The starting design is a nanobody directed against subunit F of an archaeal A-type ATP synthase. Residues are numbered sequentially along each chain, not by an antibody scheme.

Target sequence: MMAELAVVGREQFVVGFQLAGIRTIFQPGDDPYRTFQEIRANKNISVVIVDEDVLNRLDLHDRSEIEDSVNPVFVPLSEEASQENLRRLIRKSVGVDLWEQK

Starting nanobody: QVQLQESGGGLVAAGGSLRLSCAASGNVSGIFAMGWYRQAPGKERELVASITVSGSENYADSVKGRFTISRDNAKNTVYLAMASLKPEDTAVYYCAALDPSFLPGLLGSGGAKVYWGQGTQVTVSS

Folding the sequences together gives this model.
Amino acid sequence: MMAELAVVGREQFVVGFQLAGIRTIFQPGDDPYRTFQEIRANKNISVVIVDEDVLNRLDLHDRSEIEDSVNPVFVPLSEEASQENLRRLIRKSVGVDLWEQK
Amino acid sequence: QVQLQESGGGLVAAGGSLRLSCAASGNVSGIFAMGWYRQAPGKERELVASITVSGSENYADSVKGRFTISRDNAKNTVYLAMASLKPEDTAVYYCAALDPSFLPGLLGSGGAKVYWGQGTQVTVSS
Repeated sequence: MMAELAVVGREQFVVGFQLAGIRTIFQPGDDPYRTFQEIRANKNISVVIVDEDVLNRLDLHDRSEIEDSVNPVFVPLSEEASQENLRRLIRKSVGVDLWEQK
Repeated sequence: QVQLQESGGGLVAAGGSLRLSCAASGNVSGIFAMGWYRQAPGKERELVASITVSGSENYADSVKGRFTISRDNAKNTVYLAMASLKPEDTAVYYCAALDPSFLPGLLGSGGAKVYWGQGTQVTVSS
């Protein structure tokens, strides 16, 4: 039983993951912090891929709270060191490695 | 440069059926997945169904059991067979295609590439 993987971001960001087979997506409205709190309240979500543009809309204190979260873990795509782990999580979720396309 | 052309929309009575088609042209060799979104007036665009080149299918809960997505890889065309249509299915239906270069471009929110069609209207009368 896999922990649920979610994606939060603008439409352009989330639609790509959704087409690839990720079922749980969030598109923040005017208050992105509220969206993050909704995600944190869902006990089934353990990892969240985050559109960096959404994080940039948070003030410093709110951004630190999200970046420090351990349940769920929020993973912005801007971190170089975490990309191999992110690729593995995506592959487990969708059954293919999107970065190995011809 | 991928172009998507939808067809098959129209007016249909509740309980009826329609089949949408979406043909992809241009630089199609990089397309990994295609799918259908819909947008009703005053609502956000939502995923209806998607299919990957490997044949993996996903459906919105609201259409499971009524809609079937399929793909003809040789023609780069996807189909949405819609049955048991309800007035709530009334929307503009958009074809979308994912080029995998989209995901590497997400470092810093760069140029993601999901291609969209112009949309086709589906109207289900009660």

The nanobody sits side-on, with framework residues Y37, L47 and W116 against a helical patch formed by target V15, Q18 and L19. Binder R45 forms a salt bridge with target E11, binder N58, Y59 and D61 engage target R23, and CDR3 spreads hydrophobic side chains over target F13, F17, L77, L98 and W99. All structures and outcomes here are computed predictions, unverified by experiment. Each round modifies the best design so far, called the parent.

In round 1, T52F/N58L is predicted to be strongly deleterious, and no reliable pose emerges. Leucine cannot reproduce the hydrogen bond from N58 to target R23, and phenylalanine may be too large where T52 grazes target L19 and A20.

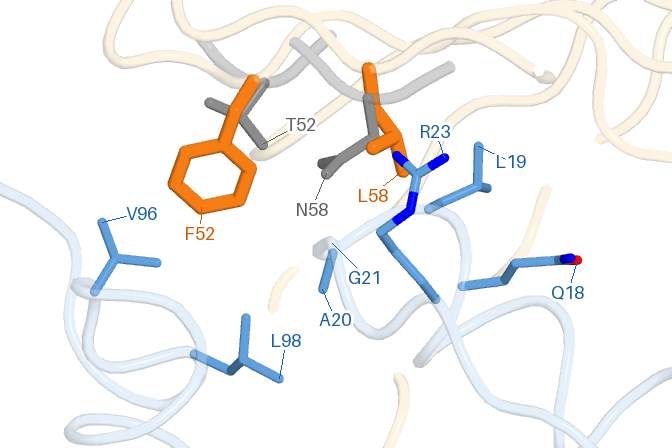
T52F/N58L near target L19, A20 and R23, with old side chains gray, new ones orange and target residues blue. The close-ups each come from a single predicted structure, whose polar contacts are dashed; the text counts only contacts that most of the models share.

With S50A/L98V in round 2, the modelled interaction gets weaker. Both positions still touch target L19, but the shorter valine no longer reaches target G16, and the Y59 backbone loses its hydrogen bond to target R23. Either loss could contribute.

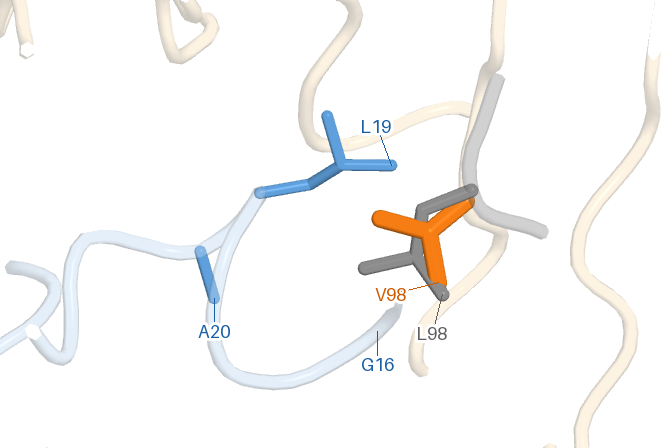
Binder L98V beside target G16, L19 and A20.

In round 3, S50R/P104R is predicted to be beneficial, and the variant becomes the parent. R50 keeps serine's contact with target L19 and adds a hydrogen bond to its backbone, a plausible benefit of a long donor side chain. R104 reaches target Q101, whereas proline had no lasting partner. Binder L98 also gains target A20, while F102 loses target F13.

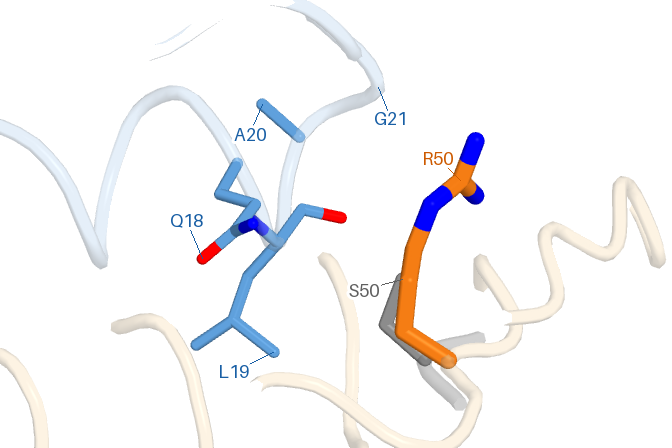
S50R beside target Q18, L19, A20 and G21.

Round 4 introduces A97N/F102L, which is predicted to destabilize the complex. Position 97 remains marginal to target L19, but leucine gives up the contacts of F102 with target G16 and F17, and Y37 stops packing against target Q18. Reduced coverage of this helix is a likely cause.

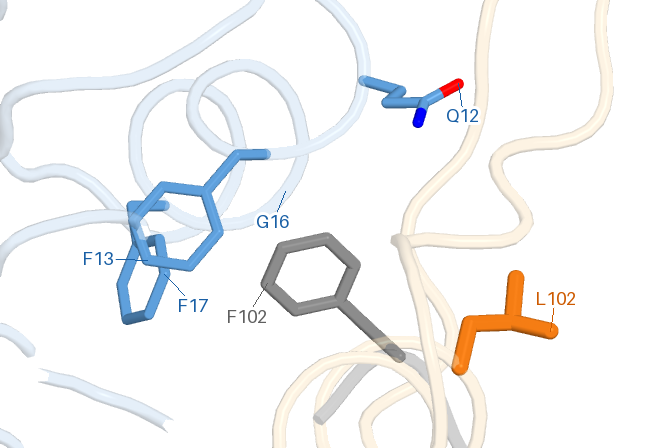
F102L with target F13, G16 and F17.

R50L/R104Y, in round 5, is predicted to be severely damaging, leaving the nanobody without a dependable placement. Leucine cannot donate the hydrogen bond from R50 to the target L19 backbone, although replacing R104, which lay against target Q101, may also matter.

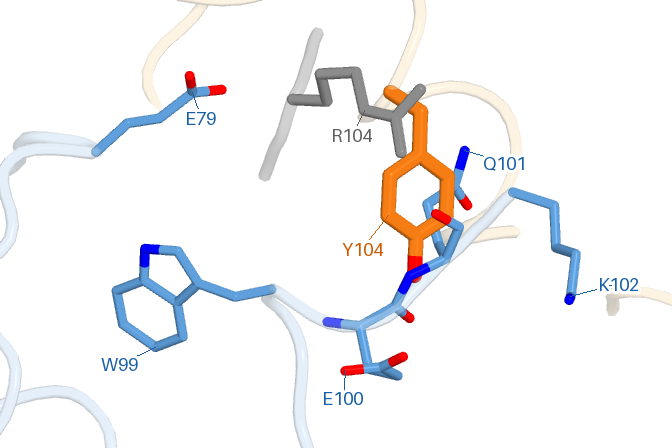
R104Y, overlaid on the parent's pose, near target W99, E100 and Q101.

In round 6, L103M/G110L is predicted to be neutral, and the parent is retained. Methionine keeps target L98 and W99 but loses target F17, while position 110 still only brushes target Q12. Contacts from R104 to target Q101 and L107 to target L77 also lapse, suggesting that this edge of the interface is forgiving.

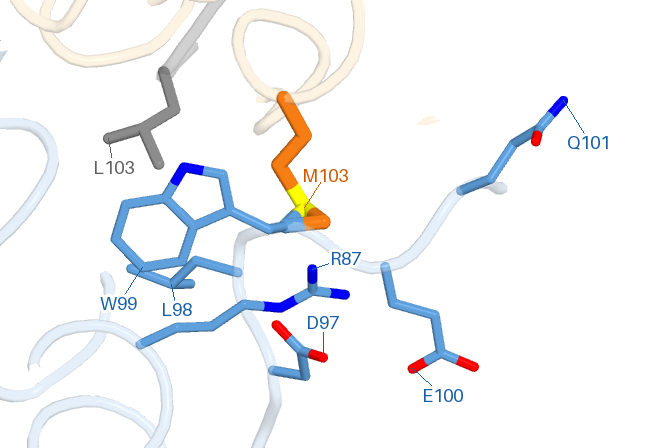
L103M near target L98 and W99, with the parent overlaid on the new pose.

With R50K/P100V in round 7, the modelled interaction gets much weaker. Lysine preserves the charge and the contact with target L19, but not the hydrogen bond, and position 100 stays peripheral. The nanobody shifts, gaining a bond from the V114 backbone to target Q12 and parting R104 from target Q101. Charge alone may be insufficient at position 50, or the loop may miss proline's rigidity.

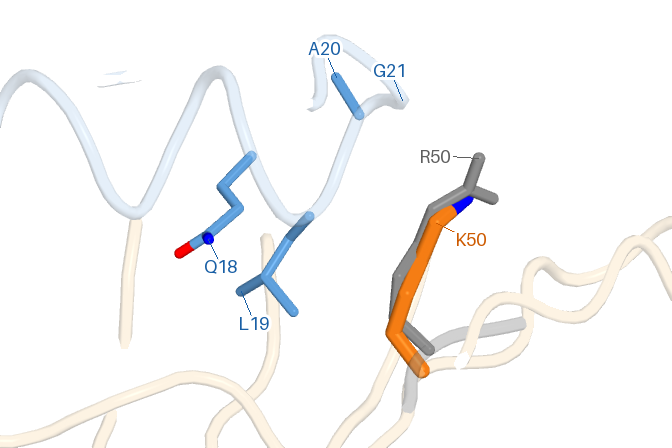
R50K beside target Q18, L19 and A20.

Round 8 brings T52V/L98I, which is predicted to be tolerated, without displacing the parent. Isoleucine covers target G16, L19 and A20 as leucine did, and valine, similar in size to threonine, only skims the surface. F102 picks up target L98, with no evident net benefit.

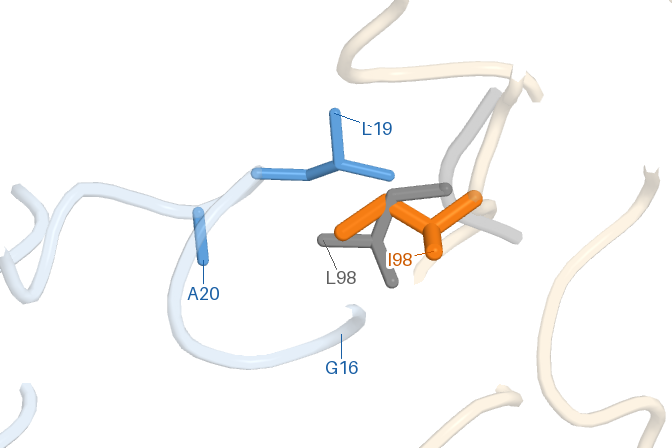
Binder L98I against target G16, L19 and A20.

In round 9, L103T/G110T is predicted to be advantageous and is carried forward. T103 abandons leucine's contacts with target F17, L98 and W99, whereas T110 rests against target R87, in place of glycine's glancing contact with target Q12. The pose changes: F32 and P100 meet target I90, and R45 packs against target E11. Meanwhile F32 loses target V96, binder L98 loses target G16, and R104 leaves target Q101. Engaging the target helix that carries R87 and I90 appears to outweigh these losses.

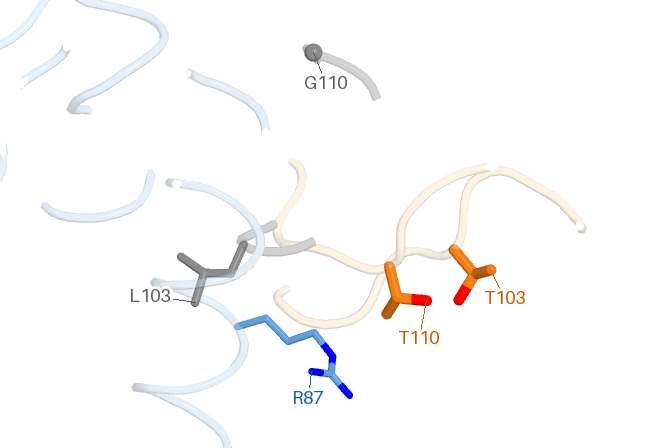
L103T/G110T and target R87, with the parent overlaid on the new pose.

S29D/R50L/Y59W/V114R, in round 10, is predicted to be strongly deleterious and yields no credible pose. Positions 29 and 59 had little or no contact, so the likelier causes are removal of the R50 hydrogen bond and introduction of a charge where V114 covers target V15 and L19.

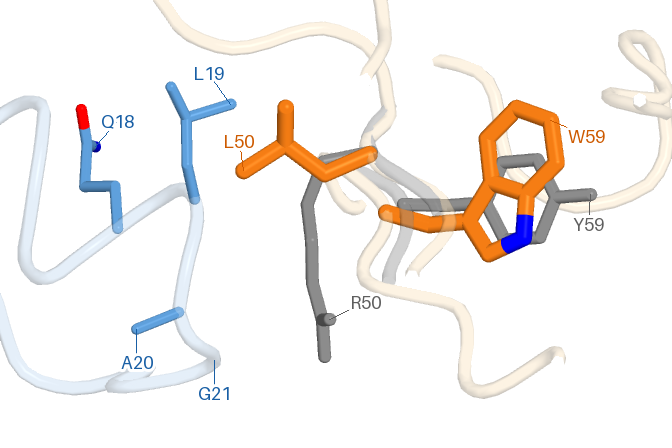
R50L/Y59W, overlaid on the parent's pose, near target Q18, L19 and A20.

In round 11, M34Y/A112Y is predicted to destabilize the complex greatly. A112 lies against target Q83 and L86, sharing a main-chain hydrogen bond with the former. Tyrosine adds contact with target G16, but the bond disappears and the nanobody moves, perhaps because the ring forces the backbones apart. Y34, like methionine, hardly meets target L19, though it could disturb the nanobody's core.

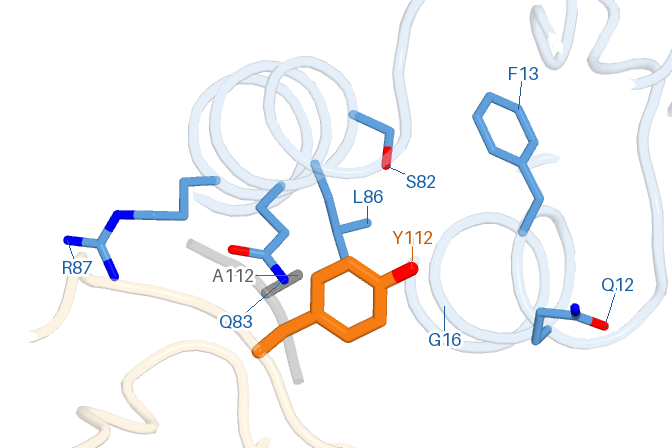
A112Y among target G16, Q83, L86 and R87.

With M34I/R50H/N58E/A112F in round 12, the modelled interaction again gets far weaker. In an altered pose, E58 forms a salt bridge with target R23 in place of a hydrogen bond, I34 reaches target L98 and W99, and V53 and N73 find contacts nearby. However, positions 50 and 112 lose their hydrogen bonds to the target backbone, T110 leaves target R87, and V114 leaves target L19. These losses seem to dominate.

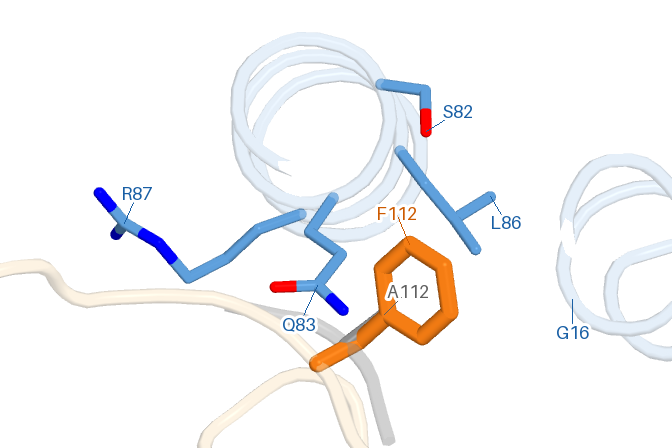
A112F among target G16, Q83 and L86.

Round 13 combines S29V/V53W/A96V/V114W, which is predicted to be highly damaging. Position 29 stays out of contact, W53 gains target Q101, and V96 closes on target L19. W114 keeps target V15 but trades target L19 for G16. Its bulk may be unsuitable, but the contacts do not clearly explain so large a decline.

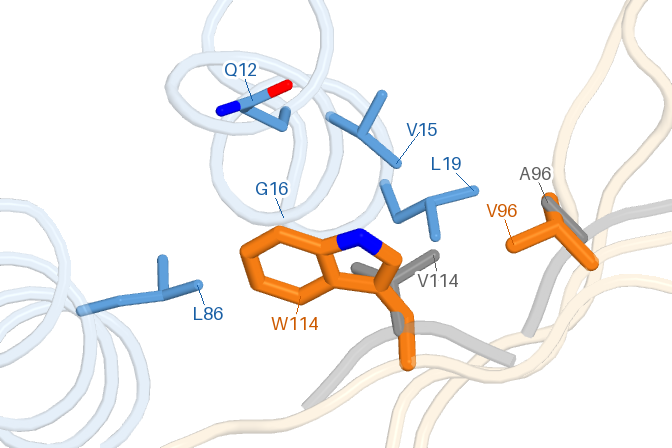
A96V/V114W near target V15, G16 and L19.

In round 14, P100Q/T110K/A112N/V114D is predicted to be markedly deleterious, with no trustworthy pose. Polar or charged groups replace nonpolar ones that faced target I90, L86, V15 and L19, probably making burial costly. K110 may also repel target R87.

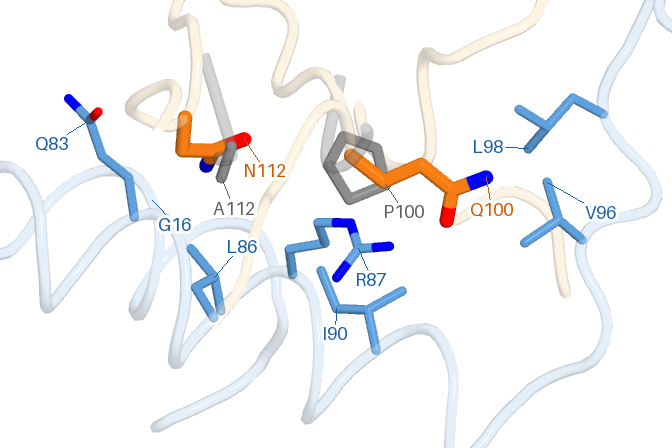
P100Q/A112N, overlaid on the parent's pose, near target Q83, L86 and I90.

T52L/L98I, in round 15, is predicted to destabilize the complex severely, and the pose is unresolved. Because L98I was tolerated alongside T52V, suspicion falls on the larger leucine at position 52, beside target L19. The parent has since shifted, however, so isoleucine may now fit less well against target L19 and A20.

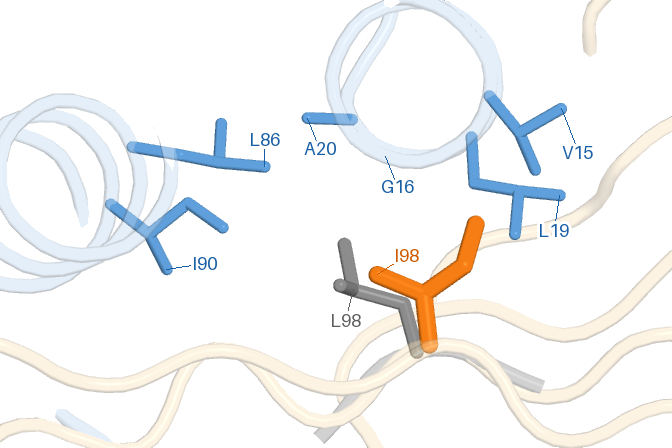
Binder L98I, overlaid on the parent's pose, near target L19, A20 and L86.

In round 16, G30S/F32Y/P100L/F102Y is predicted to stabilize the complex and is adopted. Y32 preserves phenylalanine's contacts with target I90 and V94, S30 remains free, and the previously unengaged position 102 just grazes target Q83. L100 retains target I90 and adds a hydrogen bond from its backbone to target R87. Binder L98 gains target G16 and L86, and R104 gains target E80, although A112 loses its packing against target Q83. Removing proline may let CDR3 settle along the helix, but no substitution is tested alone.

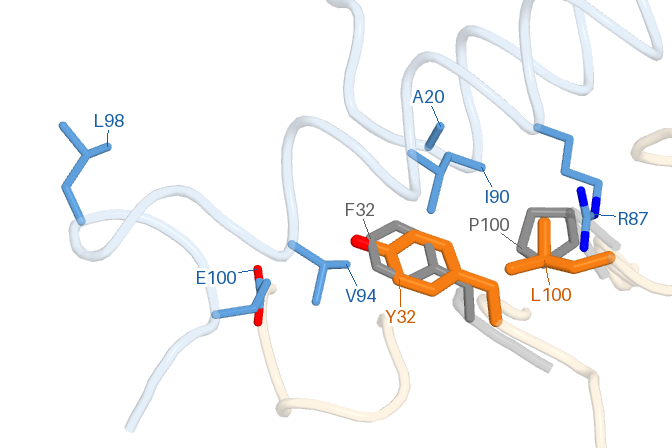
F32Y/P100L near target R87, I90 and V94.

This variant, G30S/F32Y/S50R/P100L/F102Y/L103T/P104R/G110T, is the best overall. It is predicted to be far better than the starting design, and its interface is modelled with confidence.

Final nanobody: QVQLQESGGGLVAAGGSLRLSCAASGNVSSIYAMGWYRQAPGKERELVARITVSGSENYADSVKGRFTISRDNAKNTVYLAMASLKPEDTAVYYCAALDLSYTRGLLGSTGAKVYWGQGTQVTVSS

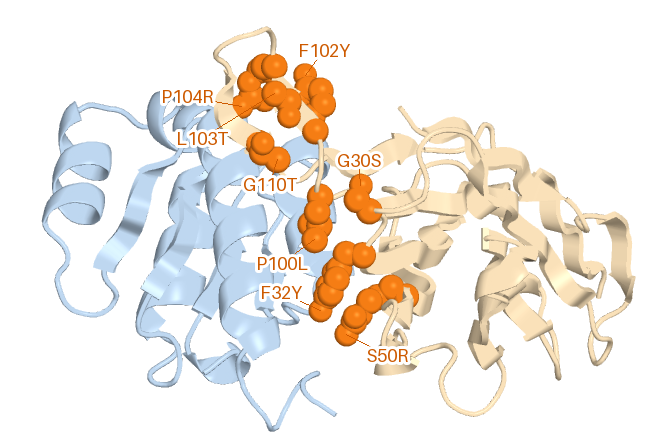
The final complex, with the target pale blue, the binder pale orange and side chains that differ from the start as orange spheres.

The predictions favor a binder that covers two helical surfaces. On the first, target V15, Q18 and L19 are enclosed by the largely hydrophobic binder residues A33, Y37, L47, L98, V114 and W116. Polar anchors surround them: R50 bonds to the target L19 backbone, R45 pairs with target E11, and N58 bonds to target R23. On the second, an aromatic residue at binder position 32 and leucine at 100 cover target I90, T110 meets target R87, and the small A112 bonds through its backbone to target Q83. R104 hydrogen-bonds to target Q83 and forms a salt bridge with target E84, which S109 also engages.

Since substitutions always come in groups, the cautions are inferences. The predictions favor keeping arginine at binder position 50, a small residue at 52 and leucine-like reach at 98, while avoiding bulky, polar or charged replacements at 112 and 114 and any added contact that costs a hydrogen bond to the target backbone.